A nanobody against a bacterial Immunity protein 35 domain

The starting design is a nanobody that meets its target, a bacterial Immunity protein 35 domain-containing protein, with all three of its binding loops (CDRs).

The starting nanobody is: EVQLVESGGRLVRTGGSLRLSCAASGRTFSISVMGWFRQAPGKEREVVAAIRMSDGSAWHADFVKGRFTISRDNAKNTVYLQMNSLKPEDTAVYYCAASSGPVTKNPEANYWGQGTQVTVSS

The target is: MVTRNQARHLVRSQLKGCTAEIGCEVEIIDSATLERPLGWVFFYQSREFLLTGNSSSRLAGNAPLIVNRHSGRISVTGTAEPVEEYIARYEASLASGAD

Folding the sequences together gives this model.
């Protein structure tokens, strides 16, 4: 079992490790974090956009990250559909035992 | 409402250092981000640096990276801009900005101070 703060730390560490691929510093949007029975969904965006609103710094491919509260495992969603669709598929996969 | 008072602007030589301060007063609990903009004569106002007051997360424009550092003192509702290795092109009026969201270049989106003049001579 992980806490919300532990889950956030895991996501922060993964995002920090991906800075070169992302091309900029990013931050978790804490006010947007969703809590679900199985864990949390973390959203993130470029630090520049969050602090200055500069539209050219806004990330488009910044798929939210699901953390399972029991395993601490991070699952990447997508940006092609509403986040609720990715969450529903994830929850269905756990009910079938897929993890 | 929020009032912002800048201080610290003056004449300095190329290569010199200067520290600007901005104290916020009034309904400061609503402020999320503070930042520094600058405007040289005949130019548009441009963002220099910004900082989130809650956690100190900071961003600096590329043209000042390595030379300028924004910081905050939440006990005083104050932000600072430490300016090192100053160049003549840094000459401008420096404005403090504060917002409940991001500090944008749209002048109506932020609270603004009256500005402090920084002049860098050769």

Residues are numbered sequentially along each chain, not by an antibody scheme. Binder Val33 (CDR1), Ala50 and Arg52 (CDR2) and Pro102 (CDR3) gather around target Leu51, while binder Arg52 also forms a salt bridge with target Glu27. All structures and binding changes here are computed predictions, not observations. Each step mutates the template, the best design so far, which stays in place unless a variant beats it.

What do p.Trp59Lys and p.Pro102Ile do together? Predicted affinity falls sharply. In the template, CDR2's Trp59 rests on target Glu48 and Thr52, and binder Pro102 lies along target Leu51, Thr52 and Gly53. The variant cannot be placed reliably, perhaps because neither new side chain reproduces the packing of a ring.

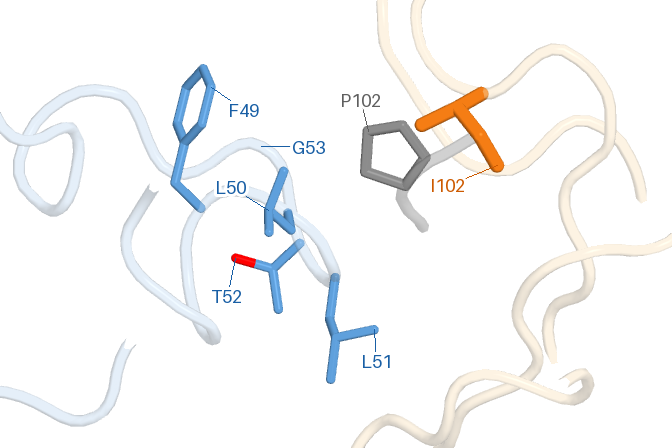
Binder p.Pro102Ile is overlaid on the template's pose, with the old side chain gray, the new one orange and target Phe49 to Gly53 blue. Here and below, any dashes link polar atoms that lie close in one sampled model; a bond that most other predictions lack is treated as absent in the text.

How do p.Ser32Asp and p.Ile51Val fare? The calculation favors them, and both enter the template. Binder position 32, in CDR1, has no lasting target contact before or after, and position 51, in CDR2, only grazes target Leu51 either way. The contacts do not explain the gain.

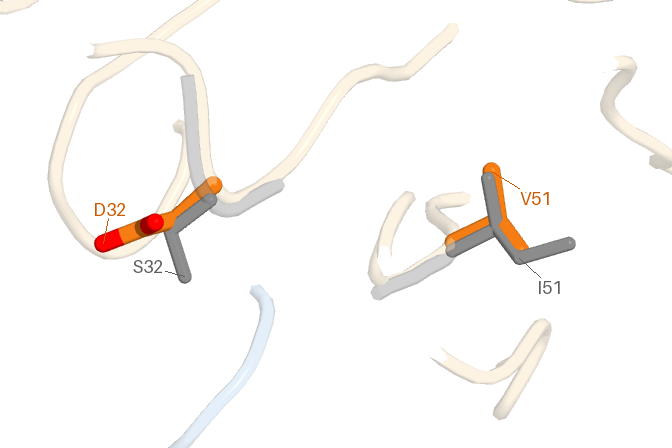
Binder p.Ile51Val and p.Ser32Asp are shown, with no target residue near enough to draw.

What follows from p.Ser57Trp, p.Ala58Val and p.Pro102Tyr? Predicted binding is greatly reduced, and no dependable pose emerges. Binder Ser57, in CDR2, hydrogen-bonds to target Glu27 and Arg47, while its neighbor Ala58 hardly reaches the target. Large aromatics may disrupt both those bonds and the proline's fit.

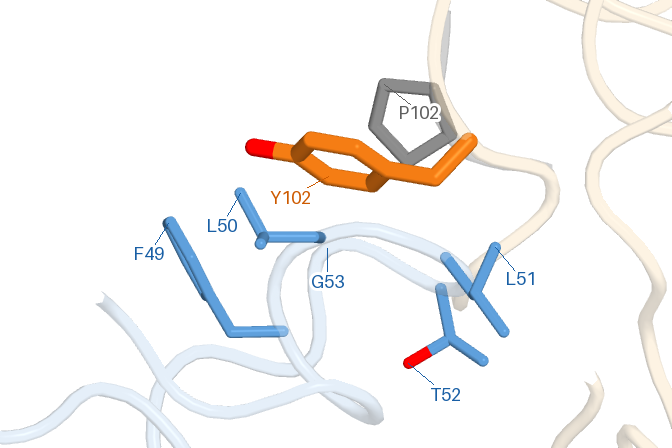
Binder p.Pro102Tyr is overlaid on the template's pose beside target Phe49 to Gly53.

What happens with p.Val51Ile and p.Arg52Met? Predicted affinity falls. Binder Ile51 stays marginal, while Met52 trades the salt bridge for packing against target Glu27, Leu50 and Leu51. The pose shifts, letting binder Asp32 hydrogen-bond to the backbone of target Asp30 and Ser31, though close to Asp30's like charge. Binder Ser57, Trp59 and Pro102 lose contact with target Glu27, Glu48 and Leu51, respectively, and the losses may outweigh the gains.

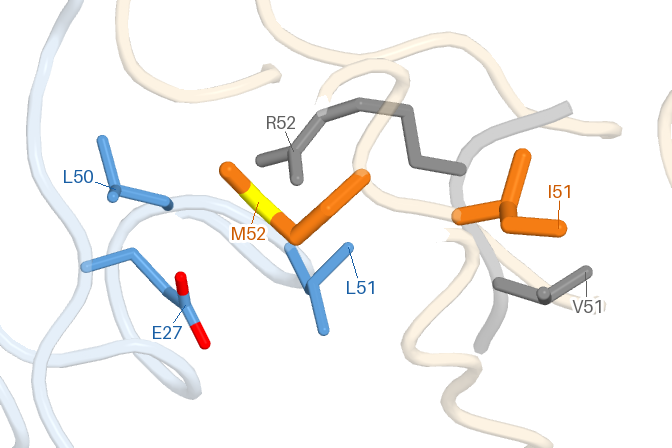
Binder p.Arg52Met and p.Val51Ile appear with target Glu27, Leu50 and Leu51.

How does the template take p.Ser57Arg and p.Val103Ile? The pair is strongly disfavored by the calculation, leaving the pose uncertain. Binder Val103, in CDR3, makes a backbone hydrogen bond with target Leu51, which isoleucine could also make in principle. Arginine replaces a small hydrogen-bonding partner of target Arg47 with a like charge, a possible cost in this setting.

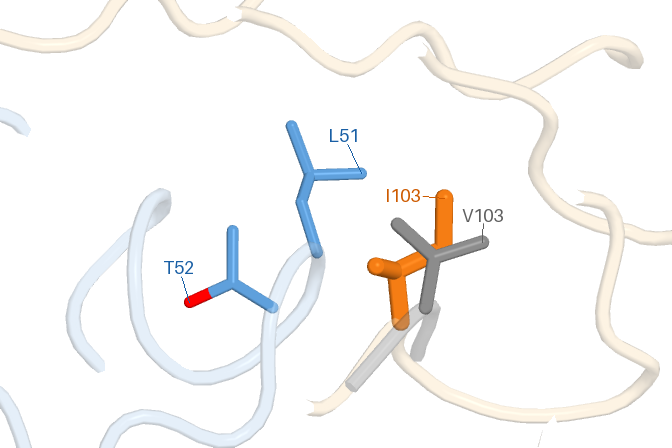
Binder p.Val103Ile is overlaid on the template's pose beside target Leu51 and Thr52.

What about p.Pro102Lys and p.Thr104Asn, both in CDR3? Predicted affinity drops steeply, with no trustworthy placement. Binder Thr104 only brushes target Thr52 and Gly53, so exchanging the rigid, packed proline for a flexible, charged lysine seems the likelier cause.

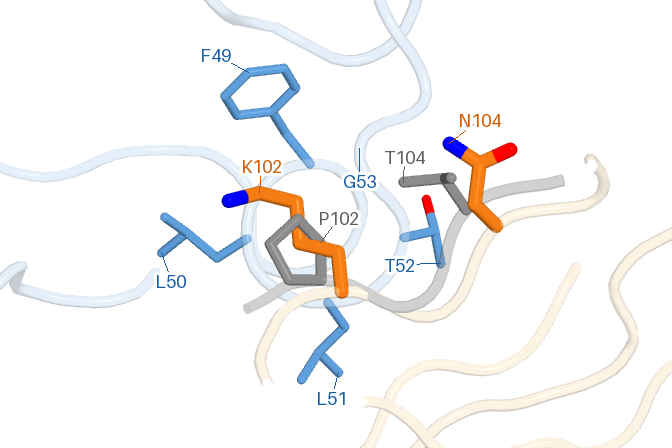
Binder p.Pro102Lys and p.Thr104Asn appear with target Phe49 to Gly53.

Where do p.Val51Ile and p.Glu108Arg lead? Predicted binding is much reduced, and the pose is unresolved. Binder Val51 scarcely meets the target, and CDR3's Glu108 has no regular partner there, so the contacts offer no explanation.

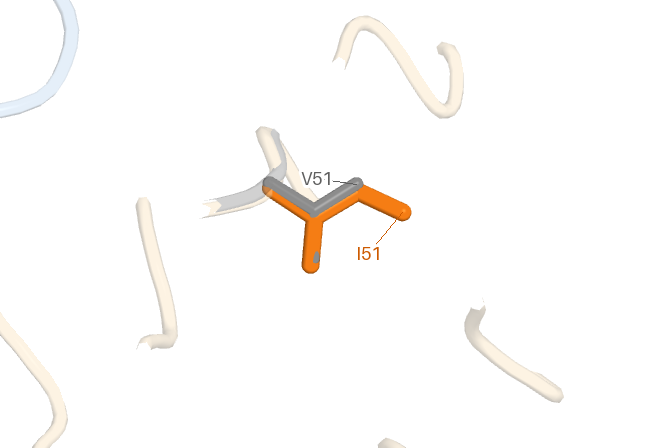
Binder p.Val51Ile is overlaid on the template's pose, with no target residue near enough to draw.

What comes of p.Val33Ala, p.Val103Tyr and p.Thr104Arg? The calculation heavily disfavors this step and finds no reliable pose. Binder Val33 and Val103 both engage target Leu51. Shrinking the first may remove packing, while added bulk in CDR3 may displace the second's backbone bond.

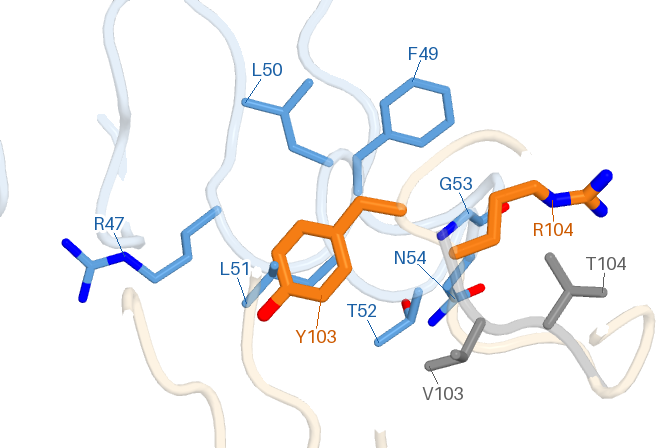
Binder p.Val103Tyr and p.Thr104Arg are overlaid on the template's pose near target Arg47 and Phe49 to Asn54.

How does p.Val51Ile combine with p.Ser57Arg? Predicted affinity falls a long way, and the complex is poorly defined. Binder position 51 is peripheral, so losing serine's bonds to target Glu27 and Arg47 is a plausible cause, though this step does not isolate it.

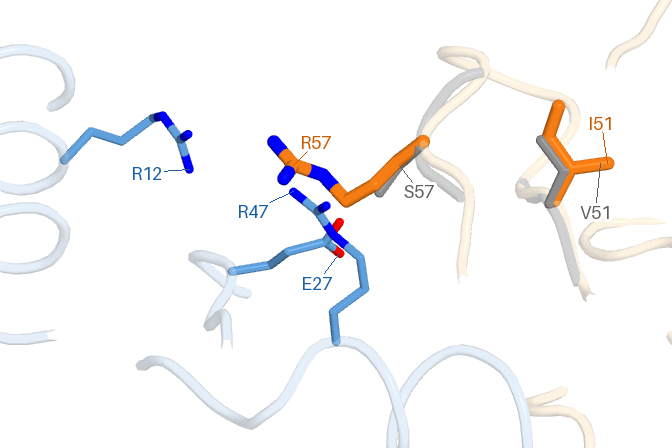
Binder p.Ser57Arg and p.Val51Ile are overlaid on the template's pose near target Arg12, Glu27 and Arg47.

What do p.Met53Trp and p.Ala58Thr bring to CDR2? Predicted binding is reduced. Neither position engages the target much before or after. However, target Glu27 loses its bonds to binder Arg52 and Ser57 and gains the like-charged binder Asp55 as a neighbor, suggesting an indirect effect through the loop.

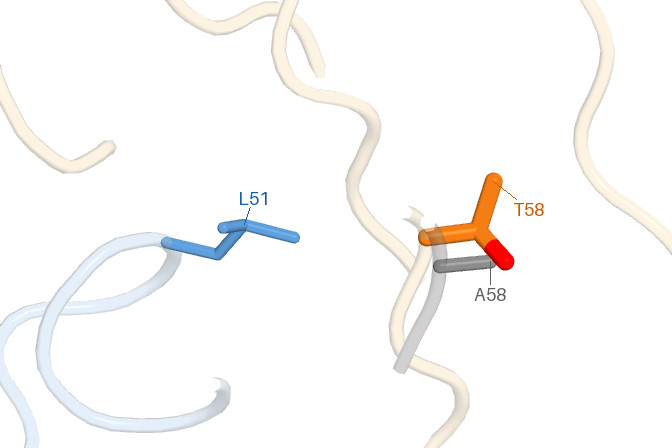
Binder p.Ala58Thr appears with target Leu51.

What is the effect of p.Arg52Glu, p.Ser57Leu and p.Val103Leu? They are strongly disfavored by the calculation, with no settled pose. The salt bridge to target Glu27 gives way to a probable repulsion, and a leucine side chain cannot supply the hydrogen bonds of binder Ser57.

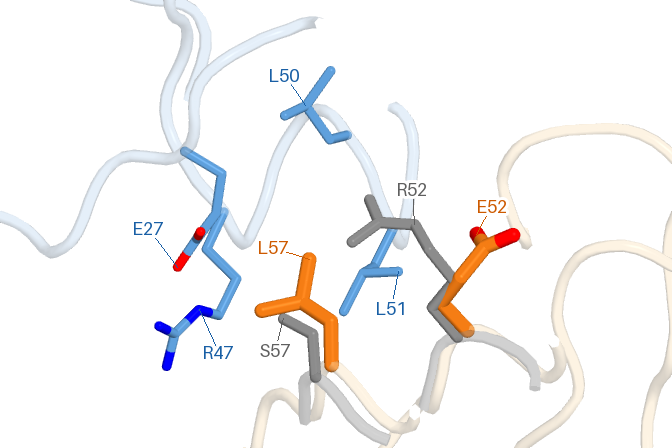
Binder p.Ser57Leu and p.Arg52Glu appear with target Glu27, Arg47, Leu50 and Leu51.

How do p.Ala50Leu, p.Ser57Leu and p.Pro102His turn out? Predicted binding is far weaker, and placement is uncertain. Binder Ala50 only skims target Leu51 and Thr52 in this template. Any packing that leucine might add there comes alongside the loss of serine's hydroxyl and proline's ring.

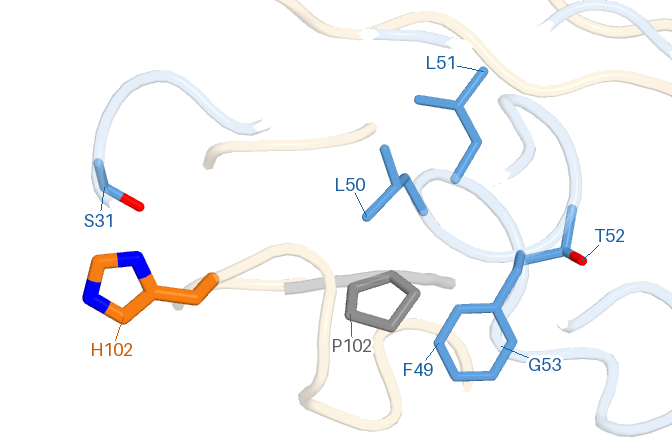
Binder p.Pro102His is overlaid on the template's pose near target Ser31 and Phe49 to Gly53.

What if CDR2 receives p.Ser57Tyr, p.Ala58Trp and p.Trp59Asn? Predicted affinity plunges, without a convincing pose. Binder Trp59 here hydrogen-bonds to target Glu48 and covers both it and Thr52. Asparagine offers much less surface, and the new aromatics may crowd the loop.

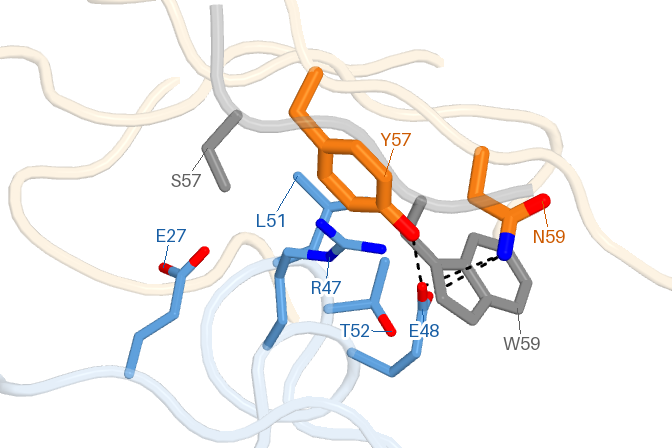
Binder p.Ser57Tyr and p.Trp59Asn appear with target Glu27, Arg47, Glu48, Leu51 and Thr52.

What results from p.Arg52Met with p.Val103Ile? Predicted affinity rises, and both join the template. In a shifted pose, binder Met52 lies against target Glu27, Leu50 and Leu51. Binder Ile103 makes backbone bonds with target Leu50 and Gly53 and presses on Leu51 and Thr52. Binder Asp32 reaches target Ile29 and the Asp30 backbone despite the like charge, while binder Trp59 and Pro102 give up some packing. Met52 was disfavored alongside p.Val51Ile, so its value appears to depend on its partner.

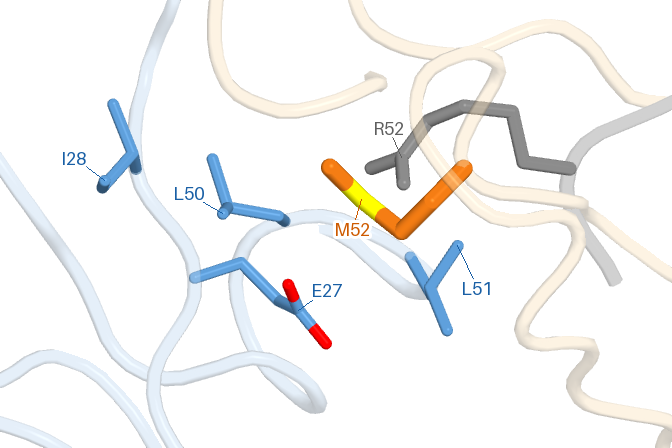
Binder p.Arg52Met appears with target Glu27, Ile28, Leu50 and Leu51.

What do p.Asp32His, p.Val33Tyr and p.Asp55Tyr do? Predicted binding is greatly reduced, and no clear pose remains. In the template, Asp32 hydrogen-bonds to target Asp30 and Ser31, binder Val33 sits against target Leu50 and Leu51, and CDR2's Asp55 forms a salt bridge with target Arg12. Bulky rings could disturb any of these.

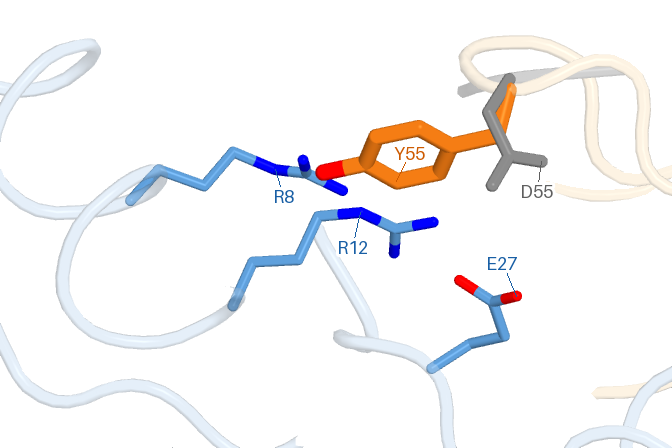
Binder p.Asp55Tyr is overlaid on the template's pose near target Arg8, Arg12 and Glu27.

How do p.Ser57Arg and p.Ala58Thr compare with the template? The calculation disfavors them. Binder Ser57 now makes only glancing contact, as does position 58 in either form. The new arginine leans on target Arg47, but its charge lies near both that residue and target Arg12, which may cost more than the packing returns.

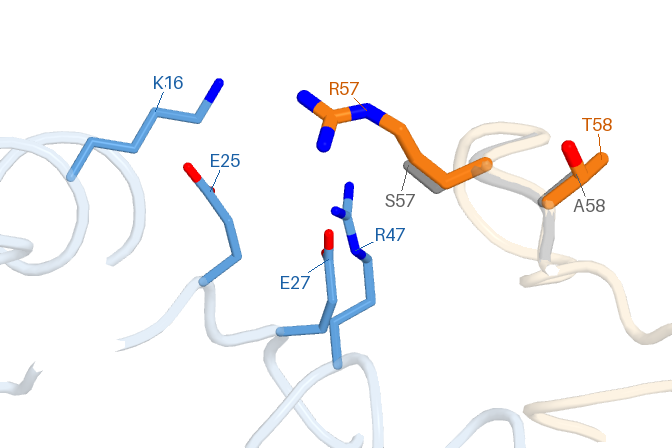
Binder p.Ser57Arg and p.Ala58Thr appear with target Lys16, Glu25, Glu27 and Arg47.

What happens with p.Asp55Ser, p.Ser57Arg and p.Ser100Arg? Predicted binding is improved, and all three are carried forward. Binder Ser55 gives up the salt bridge to target Arg12 but replaces a like-charge approach to target Glu27 with a hydrogen bond. Binder Arg57 again lies against the like-charged target Arg47, and CDR3's Arg100 rests on target Ser31, which serine hardly reached. Since Arg57 was disfavored in other combinations, its companions may supply the gain, though none is isolated.

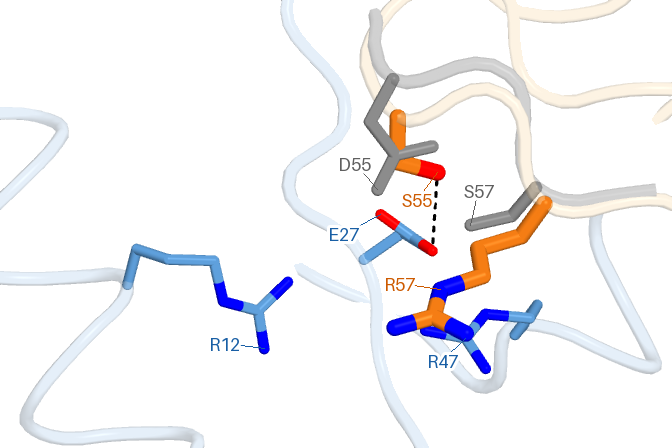
Binder p.Ser57Arg and p.Asp55Ser appear with target Arg12, Glu27 and Arg47.

Where do p.Arg57Met and p.Pro102Tyr take the design? Predicted affinity falls sharply. Methionine keeps the packing on target Arg47 without the like charge, and tyrosine keeps proline's contacts with target Phe49 and Leu50 while adding Gly53. These contacts do not account for the loss, although proline may matter for holding CDR3 in shape.

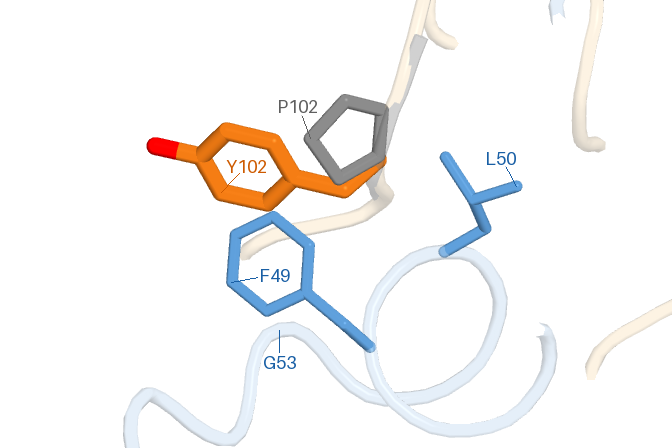
Binder p.Pro102Tyr appears with target Phe49, Leu50 and Gly53.

What follows from p.Met52His, p.Trp59Glu and p.Pro102Phe? The calculation strongly disfavors them and cannot place the variant securely. The replaced residues together cover target Phe49 to Thr52, and this largely nonpolar stretch probably suits histidine and glutamate poorly. The proline is also lost again.

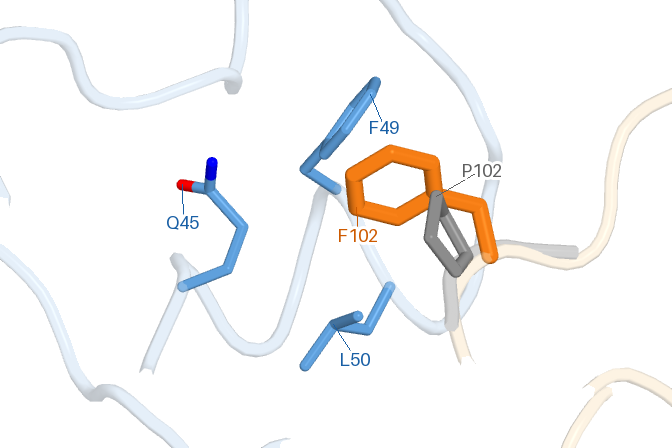
Binder p.Pro102Phe is overlaid on the template's pose near target Gln45, Phe49 and Leu50.

The best design overall carries p.Ser32Asp, p.Ile51Val, p.Arg52Met, p.Asp55Ser, p.Ser57Arg, p.Ser100Arg and p.Val103Ile. Its predicted binding is far better than the starting design's, and its interface is modelled with confidence.

Its sequence is: EVQLVESGGRLVRTGGSLRLSCAASGRTFSIDVMGWFRQAPGKEREVVAAVMMSSGRAWHADFVKGRFTISRDNAKNTVYLQMNSLKPEDTAVYYCAASRGPITKNPEANYWGQGTQVTVSS

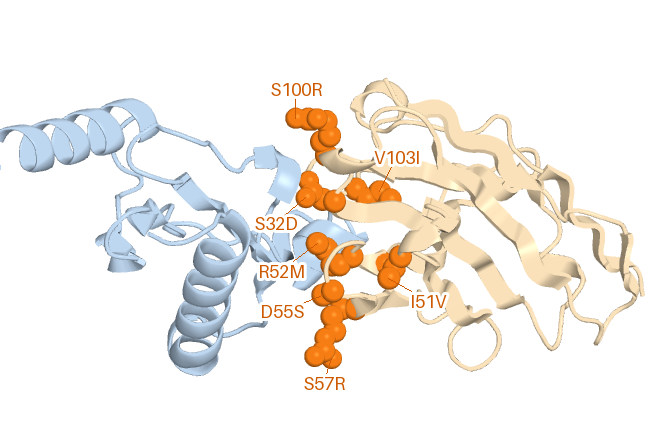
The whole final complex shows the target in pale blue and the binder in pale orange, with side chains that differ from the start as orange spheres.

The predictions favor a binder that surrounds target Phe49 to Thr52, especially Leu51, with nonpolar side chains: binder Val33, Ala50, Met52, Trp59, Pro102 and Ile103, the last also bonding through its backbone. At the rim they favor short hydrogen-bonding residues, with binder Asp32 facing target Asp30 and Ser31, and binder Ser55 facing target Glu27. Long side chains at binder positions 57 and 100 add packing on target Arg47 and Ser31, though Arg57 is favored only alongside Ser55 and Arg100.

The predictions argue against replacing binder Pro102, Trp59 or Val33, restoring binder Ile51, enlarging binder Ala58, or pointing an acidic side chain at target Glu27. Every step combines mutations, so these preferences are inferred from patterns and hold best in the combinations described.